Nanobody substitutions against acylphosphatase

The target was acylphosphatase: MIKQIKIKVYGQVQMVMFRDSVRRQAKKLGLTGWVKNEPDDTVQIFAEGDEEGLKELVKWCYNGPVLARVDKIDVEWGEATGKFDKFKIE

The starting nanobody, numbered sequentially rather than by an antibody scheme: EVQLVESGGGVVQPGGSLRLSCVASRIAVSDSFMAWYRQTPGNQRDWLATILIDGRLLYADSVKGRFTVSRDNAKNTVYLQMNSLRPEDTALYYCRDQLLAYWGQGTLVTVSS

In silico complex, binder last:
């Protein structure tokens, strides 16, 4: 089933290639959407695709790239908009 | 359907301890990211602690050293041990499955003399 997820990642997650790594994982999982750094030092992800692929993205985010330290993640599920055709770094 | 039921809340004096329980149904707590949050009136729910699938424990700075999260897979239960309680810990405490984004109904903790 096609769904939407918003993921907010807290910790030492900026300037550690987090966004590049998310884009690679999302592409591998067939997901669309975007990832960006936020002014509050978090990483925000907006992704759409298959529900199981989205769950795998959340699981991956708790580990992150090698240099990252993830302290917590906030997750919100929703209905897909269908407005994205690729996964971008914003 | 997934249900999360918190218990163990109550009234306790400052400096006291409480242990909260969260019993899950229709999921295994070992297969998800189980978390505790709390909420005071007029405020957003604040994250407190998470136990990851691999057993790693994550804590908010505000409770580190005083609160401990754990789980008992045989009872499908997650616990929050709260020590050295303060009046500012008074809140409605929620259990959450962070992977599937389910919330429990909450259990009230009041720290008052």
């Amino acid at each position: 089933m096609i769904k939407q997820i918003k993921i907010k990642v807290y910790g030492q997650v900026q300037m550690v290639m987090f966004r590049d790594s998310v884009r690679r994982q999302a592409k591998k999982l067939g997901l669309t959407g975007w990832v960006k750094n936020e002014p509050d030092d978090t990483v925000q992800i907006f992704a759409e695709g298959d529900e199981e692929g989205l769950k795998e993205l959340v699981k991956w985010c708790y580990n992150g790239p090698v240099l990252a330290r993830v302290d917590k993640i906030d997750v919100e599920w929703g209905e897909a908009t269908g407005k994205f055709d690729k996964f971008k770094i914003e | 359907e997934v249900q999360l039921v918190e218990s163990g809340g109550g009234v306790v004096q400052p400096g006291g301890s409480l242990r909260l329980s969260c019993v899950a149904s229709r999921i295994a707590v070992s297969d998800s990211f189980m978390a505790w949050y709390r909420q005071t009136p007029g405020n957003q729910r604040d994250w407190l602690a998470t136990i990851l699938i691999d057993g790693r424990l994550l804590y908010a700075d505000s409770v580190k050293g005083r609160f401990t999260v754990s789980r008992d897979n045989a009872k499908n239960t997650v616990y929050l041990q709260m020590n050295s309680l303060r009046p500012e810990d008074t809140a409605l405490y929620y259990c959450r499955d962070q992977l599937l984004a389910y919330w429990g109904q909450g259990t009230l903790v009041t720290v008052s003399s």

All structures and binding effects here were predicted by computation, not measured in a laboratory.

Candidate 1 changed binder F to W at position 33 and Q to P at position 98. In CDR1, F33 had rested against target helix residues V58, K59 and Y62; in CDR3, Q98 had hydrogen-bonded to target Y62 and the I73 backbone. One would expect this variant to bind far more weakly than the starting design, which remained the running best. No reliable pose emerged. Tryptophan's bulk or proline's backbone constraint could have been responsible.

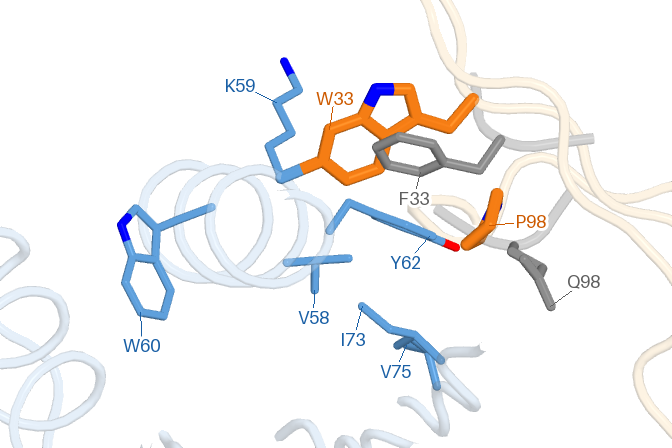
F to W at 33 and Q to P at 98 near target V58, K59, Y62 and I73, with old side chains gray, new ones orange and target residues blue. In every panel, a dashed line is a polar contact in that particular model; the text follows the consensus of the predictions, so the two can differ.

Candidate 2 changed Q to N at position 98, shortening the side chain that bonded to target Y62 and I73. The modelled complex bound far more tightly, and this became the running best. N98 lost both hydrogen bonds and only grazed target Y62, I73 and V75. The contacts did not explain the gain, though a shorter amide may have fitted with less strain.

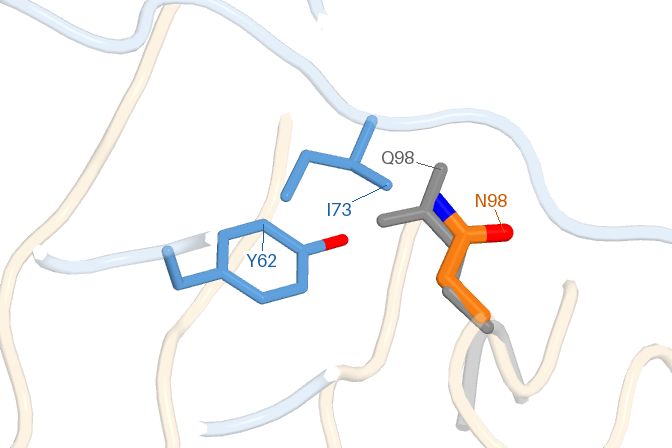
Q to N at 98 beside target Y62 and I73.

Candidate 3 changed R to Y at position 56 and L to Y at position 99. In CDR2, R56 had hydrogen-bonded to target N63; in CDR3, L99 had nestled against target K55 and V58, its backbone bonding to W77. Predicted binding fell far below the running best. The variant could not be placed with confidence, perhaps because rigid rings suited neither arginine's role nor leucine's space.

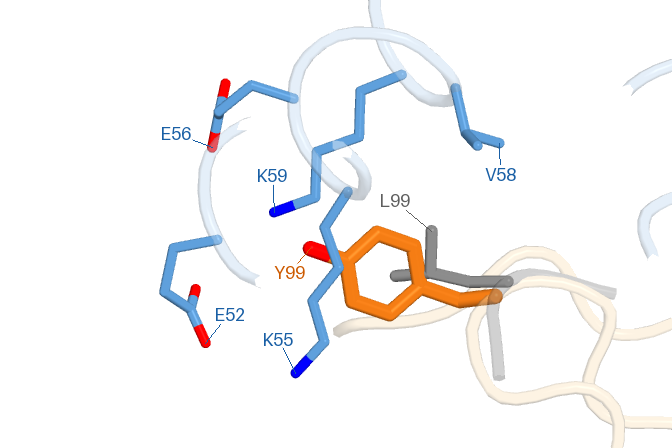
L to Y at 99, overlaid on the earlier design's pose, near target K55, V58 and K59.

Candidate 4 changed L to Y at position 58 and L to F at position 100. Binder L58, in CDR2, had leaned on target Y62, and L100, in CDR3, on target K55. Next to the running best, it was predicted to bind much worse. Its pose was uncertain, so crowding by either larger ring was only a possibility.

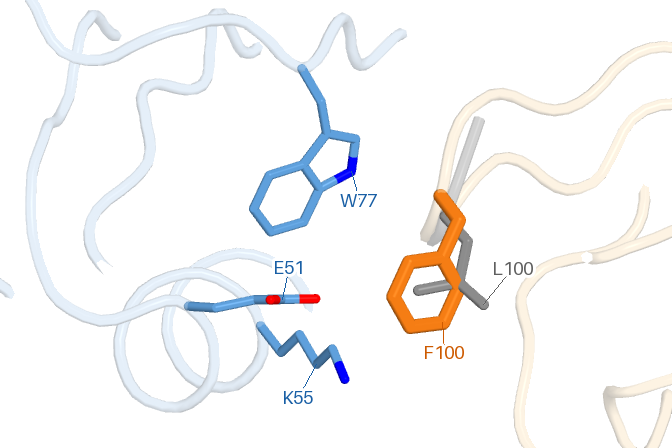
L to F at 100 near target E51, K55 and W77.

Candidate 5 changed I to D at position 53 and D to L at position 54, both in CDR2. I53 had lain against target K59, while D54 had brushed target N63. This binder might well bind far less avidly than the running best. D53 formed a salt bridge with K59, and L54 made no lasting contact. Binder F33 also gained contact with target V58, and R56 bonded to the target Y62 backbone. An exposed salt bridge may have been poor compensation for lost nonpolar contact, or losing D54 may have unsettled the loop.

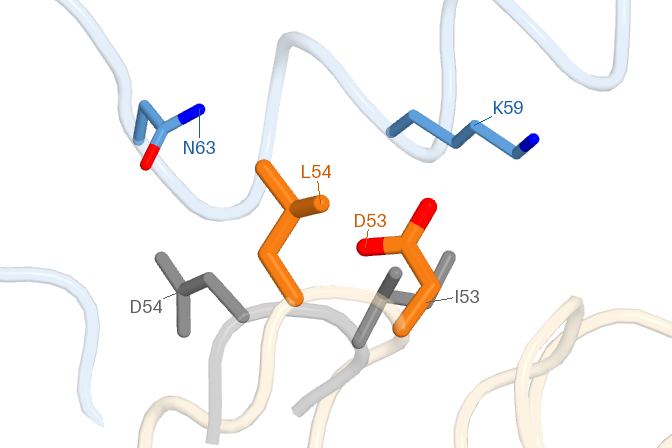
I to D at 53 and D to L at 54 beside target K59 and N63.

Candidate 6 changed L to R at position 52, a CDR2 residue that had sat against target Y62. The predicted change in binding was a decrease from the running best. R52 kept that contact and added a hydrogen bond to target N63, which perhaps did not repay the cost of drawing a charged group out of water.

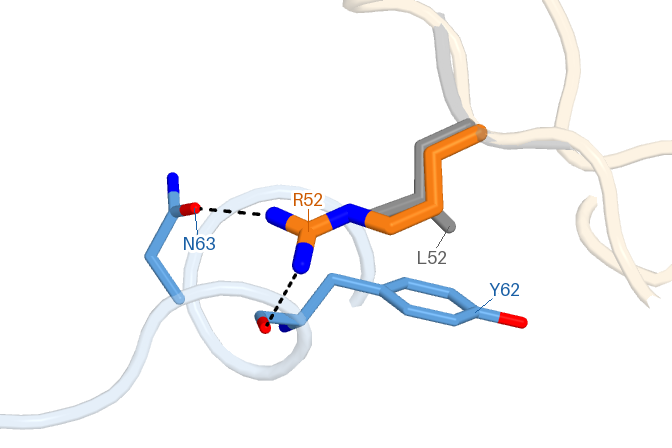
L to R at 52 beside target Y62 and N63.

Candidate 7 changed F to Y at position 33 and L to N at position 58. F33 had touched target K59 and Y62, and L58 had touched Y62. One would expect tighter binding than the running best, and both substitutions were carried forward. Y33 preserved the ring's contacts, while N58 hydrogen-bonded to the backbone of target D71. A small amide plausibly suited that strand's polar backbone, but neither substitution was tested alone.

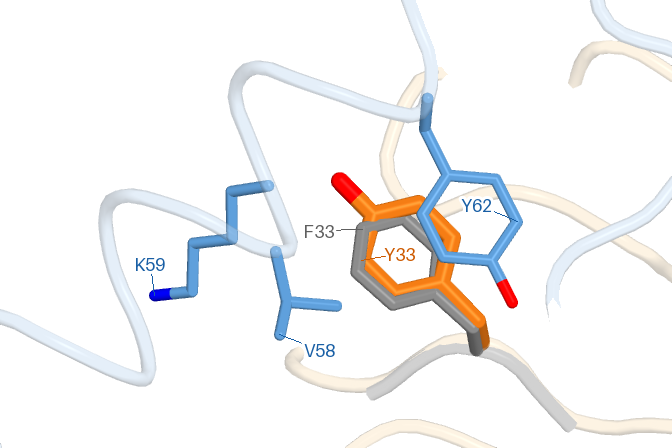
F to Y at 33 near target V58, K59 and Y62.

Candidate 8 changed L to W at position 99 and L to F at position 100. Both leucines had contacted target K55, with L99 also touching V58 and bonding through its backbone to W77. The complex was computed to bind far less tightly than the running best. No dependable pose was found; adjacent aromatics may have been too bulky beside the helix.

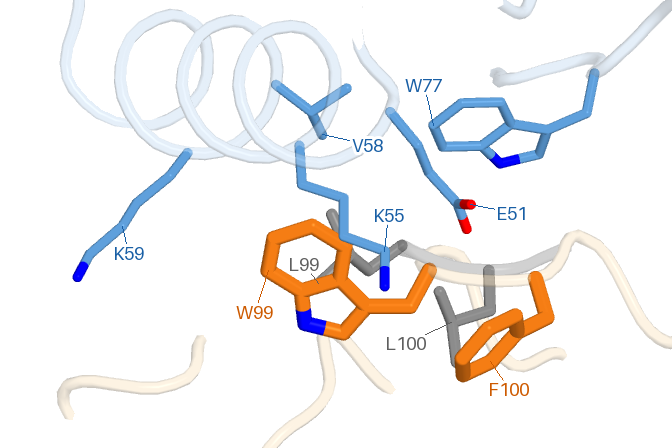
L to W at 99 and L to F at 100 near target K55, V58, K59 and W77.

Candidate 9 changed R to L at position 56 and R to W at position 96. R56 had hydrogen-bonded to target N63, and R96, in CDR3, to the target V75 backbone. Predicted binding dropped sharply against the running best. The model settled on no convincing arrangement, possibly because neither replacement could reproduce arginine's long, flexible reach to a hydrogen-bond partner.

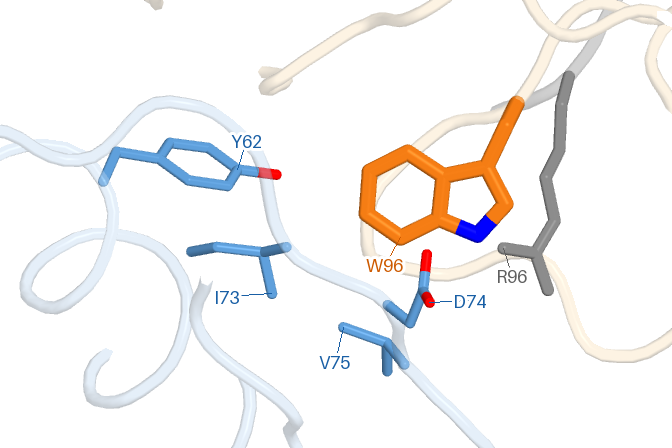
R to W at 96 near target Y62, I73, D74 and V75.

Candidate 10 changed Y to S at position 33 and R to W at position 56. Y33 had covered target K59 and Y62, and R56 had bonded to target N63. Beside the running best, it was predicted to bind much worse. Its placement was unresolved. Serine could have left a gap against the helix, and tryptophan may have missed the N63 bond.

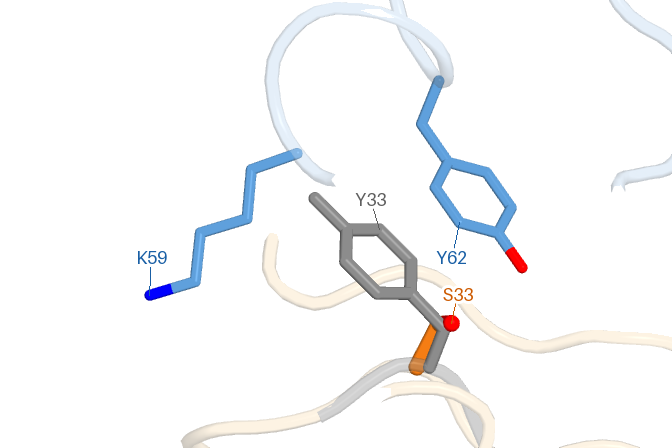
Y to S at 33, overlaid on the earlier design's pose, near target K59 and Y62.

Candidate 11 changed L to D at position 52 and L to G at position 99. L52 had contacted target Y62; L99 had contacted target K55, V58 and, through its backbone, W77. The variant might well bind far less avidly than the running best. No trustworthy pose resulted. Both substitutions removed nonpolar surface, and glycine may also have loosened CDR3.

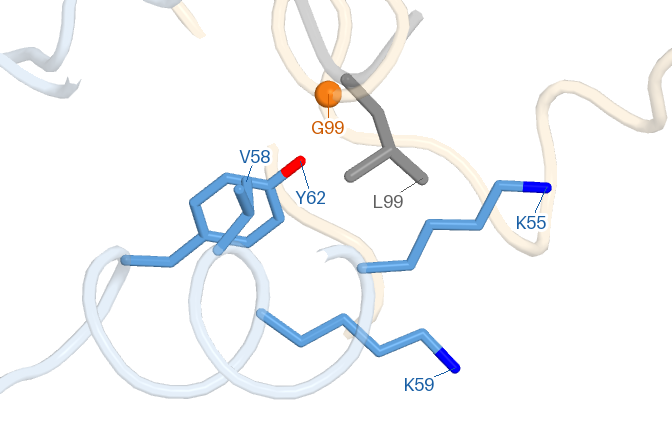
L to G at 99 near target K55, V58, K59 and Y62.

Candidate 12 changed Y to I at position 33 and R to V at position 56. The tyrosine had met target K59 and Y62, and the arginine target N63. The computed change from the running best was a large decrease in binding. I33 retained both partners and binder L99 gained contact with target K59, but V56 had no persistent partner. Losing the N63 bond or the flat ring could each have mattered.

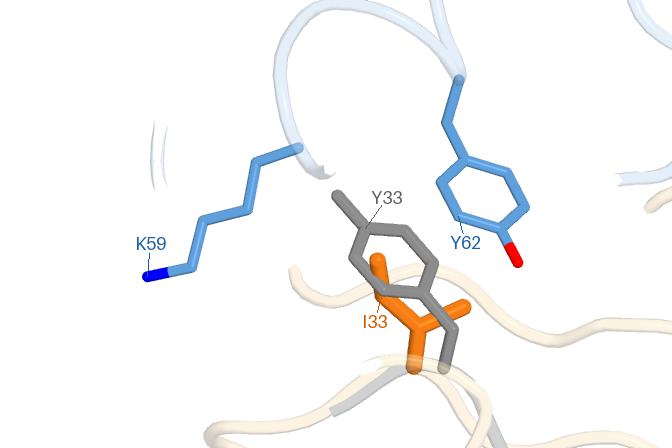
Y to I at 33 beside target K59 and Y62.

Candidate 13 changed N to Q at position 98 and A to G at position 101, both in CDR3. N98 had lightly touched target V58, Y62, I73 and V75, and A101 had skimmed target V75 and W77. One would expect weaker binding than the running best. Q98 regained its bonds to Y62 and the I73 backbone, G101 grazed only V75, and binder L99 picked up target K59. The result agreed with candidate 2 in favoring asparagine, although glycine's flexibility could have contributed.

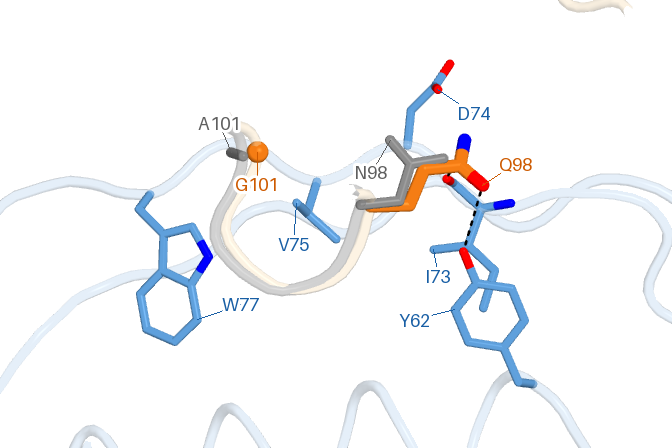
N to Q at 98 and A to G at 101 near target Y62, I73, V75 and W77.

Candidate 14 changed A to I at position 28 and L to R at position 52. A28, in CDR1, had made no sustained target contact, while L52 had rested on target Y62. The modelled complex bound more tightly and became the running best. I28 stayed clear of the target. R52 lay against Y62 and hydrogen-bonded to the target Y62 and V70 backbones, while binder N58 lost its bond to target D71. Unlike in candidate 6, arginine found backbone partners, perhaps because Y33 and N58 had altered its surroundings. An indirect effect of I28 could not be excluded.

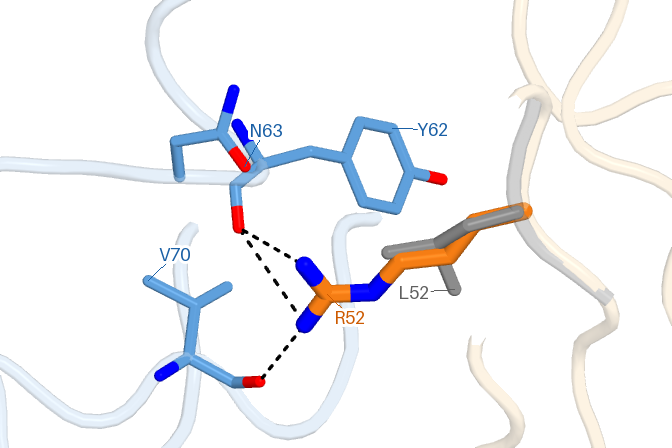
L to R at 52 near target Y62, N63 and V70.

Candidate 15 changed L to F at position 99, where leucine had touched target K55 and V58 and made a backbone bond to W77. Predicted binding fell steeply from the running best. F99 kept those contacts and added target K59, but binder L100 lost target K55. The ring probably displaced its neighbor, suggesting that fit mattered more than size.

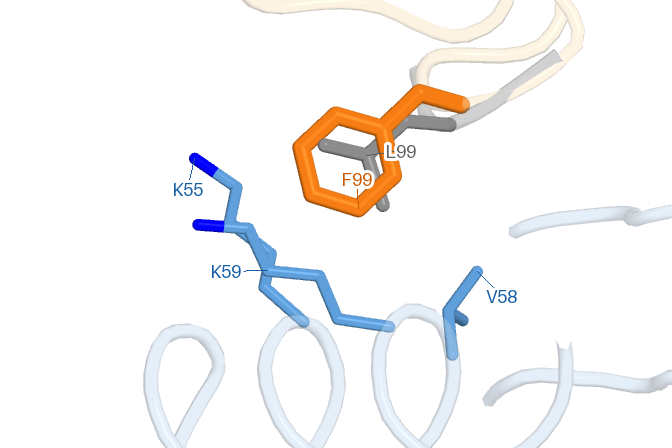
L to F at 99 beside target K55, V58 and K59.

Candidate 16 changed R to W at position 52 and N to Q at position 98. R52 had lain against target Y62 and bonded to the Y62 and V70 backbones; N98 had brushed target Y62, I73 and V75. Next to the running best, it was predicted to bind far worse. W52 touched Y62 without those bonds, while Q98 recovered its bonds to Y62 and I73, and binder N58 its bond to target D71. Both the lost arginine bonds and the longer amide may have hurt.

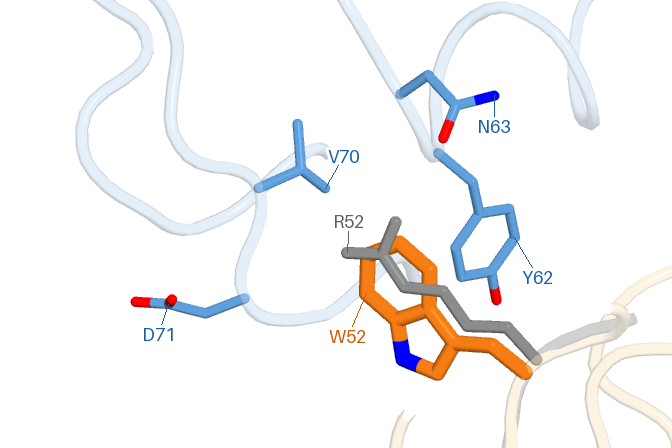
R to W at 52 near target Y62, N63, V70 and D71.

Candidate 14 was the overall best, carrying I28, Y33, R52, N58 and N98. It had a confidently modelled interface and was predicted to bind far better than the start.

Its sequence was: EVQLVESGGGVVQPGGSLRLSCVASRIIVSDSYMAWYRQTPGNQRDWLATIRIDGRLNYADSVKGRFTVSRDNAKNTVYLQMNSLRPEDTALYYCRDNLLAYWGQGTLVTVSS

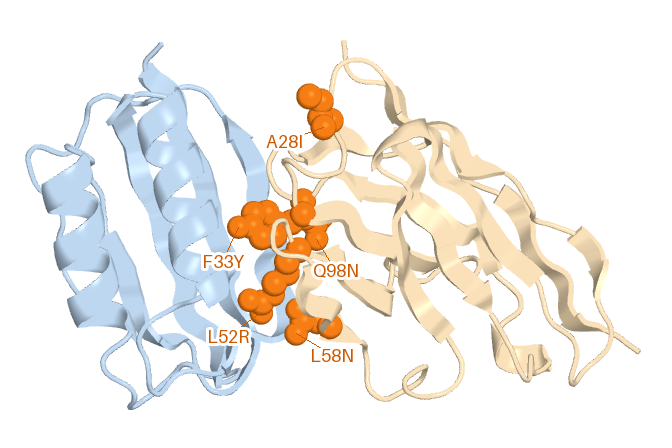
The final complex, with the target pale blue, the binder pale orange and side chains differing from the start as orange spheres.

The predictions favored a binder spanning a target helix and the neighboring strand. On the helix, that meant binder Y33 against K59 and Y62, nonpolar I53 against K59, R56 bonding to N63, and leucines at 99 and 100 against K55, with L99 also meeting V58. Along the strand, the favored design used hydrogen bonds from binder Y37 to D74, R96 to the V75 backbone and the L99 backbone to W77, with binder W47 against K72 and N58 against D71. Arginine at 52 linked the two regions through target Y62 and V70, but was favored only alongside I28, Y33 and N58.

The clearest predicted preferences were for asparagine over glutamine at binder position 98 and leucine over phenylalanine at 99. Aromatics at 99 or 100, non-aromatics at 33 and replacements of R56 or R96 looked worth avoiding, although most of that evidence came from paired substitutions. Extra hydrogen bonds or a salt bridge did not by themselves ensure better predicted binding.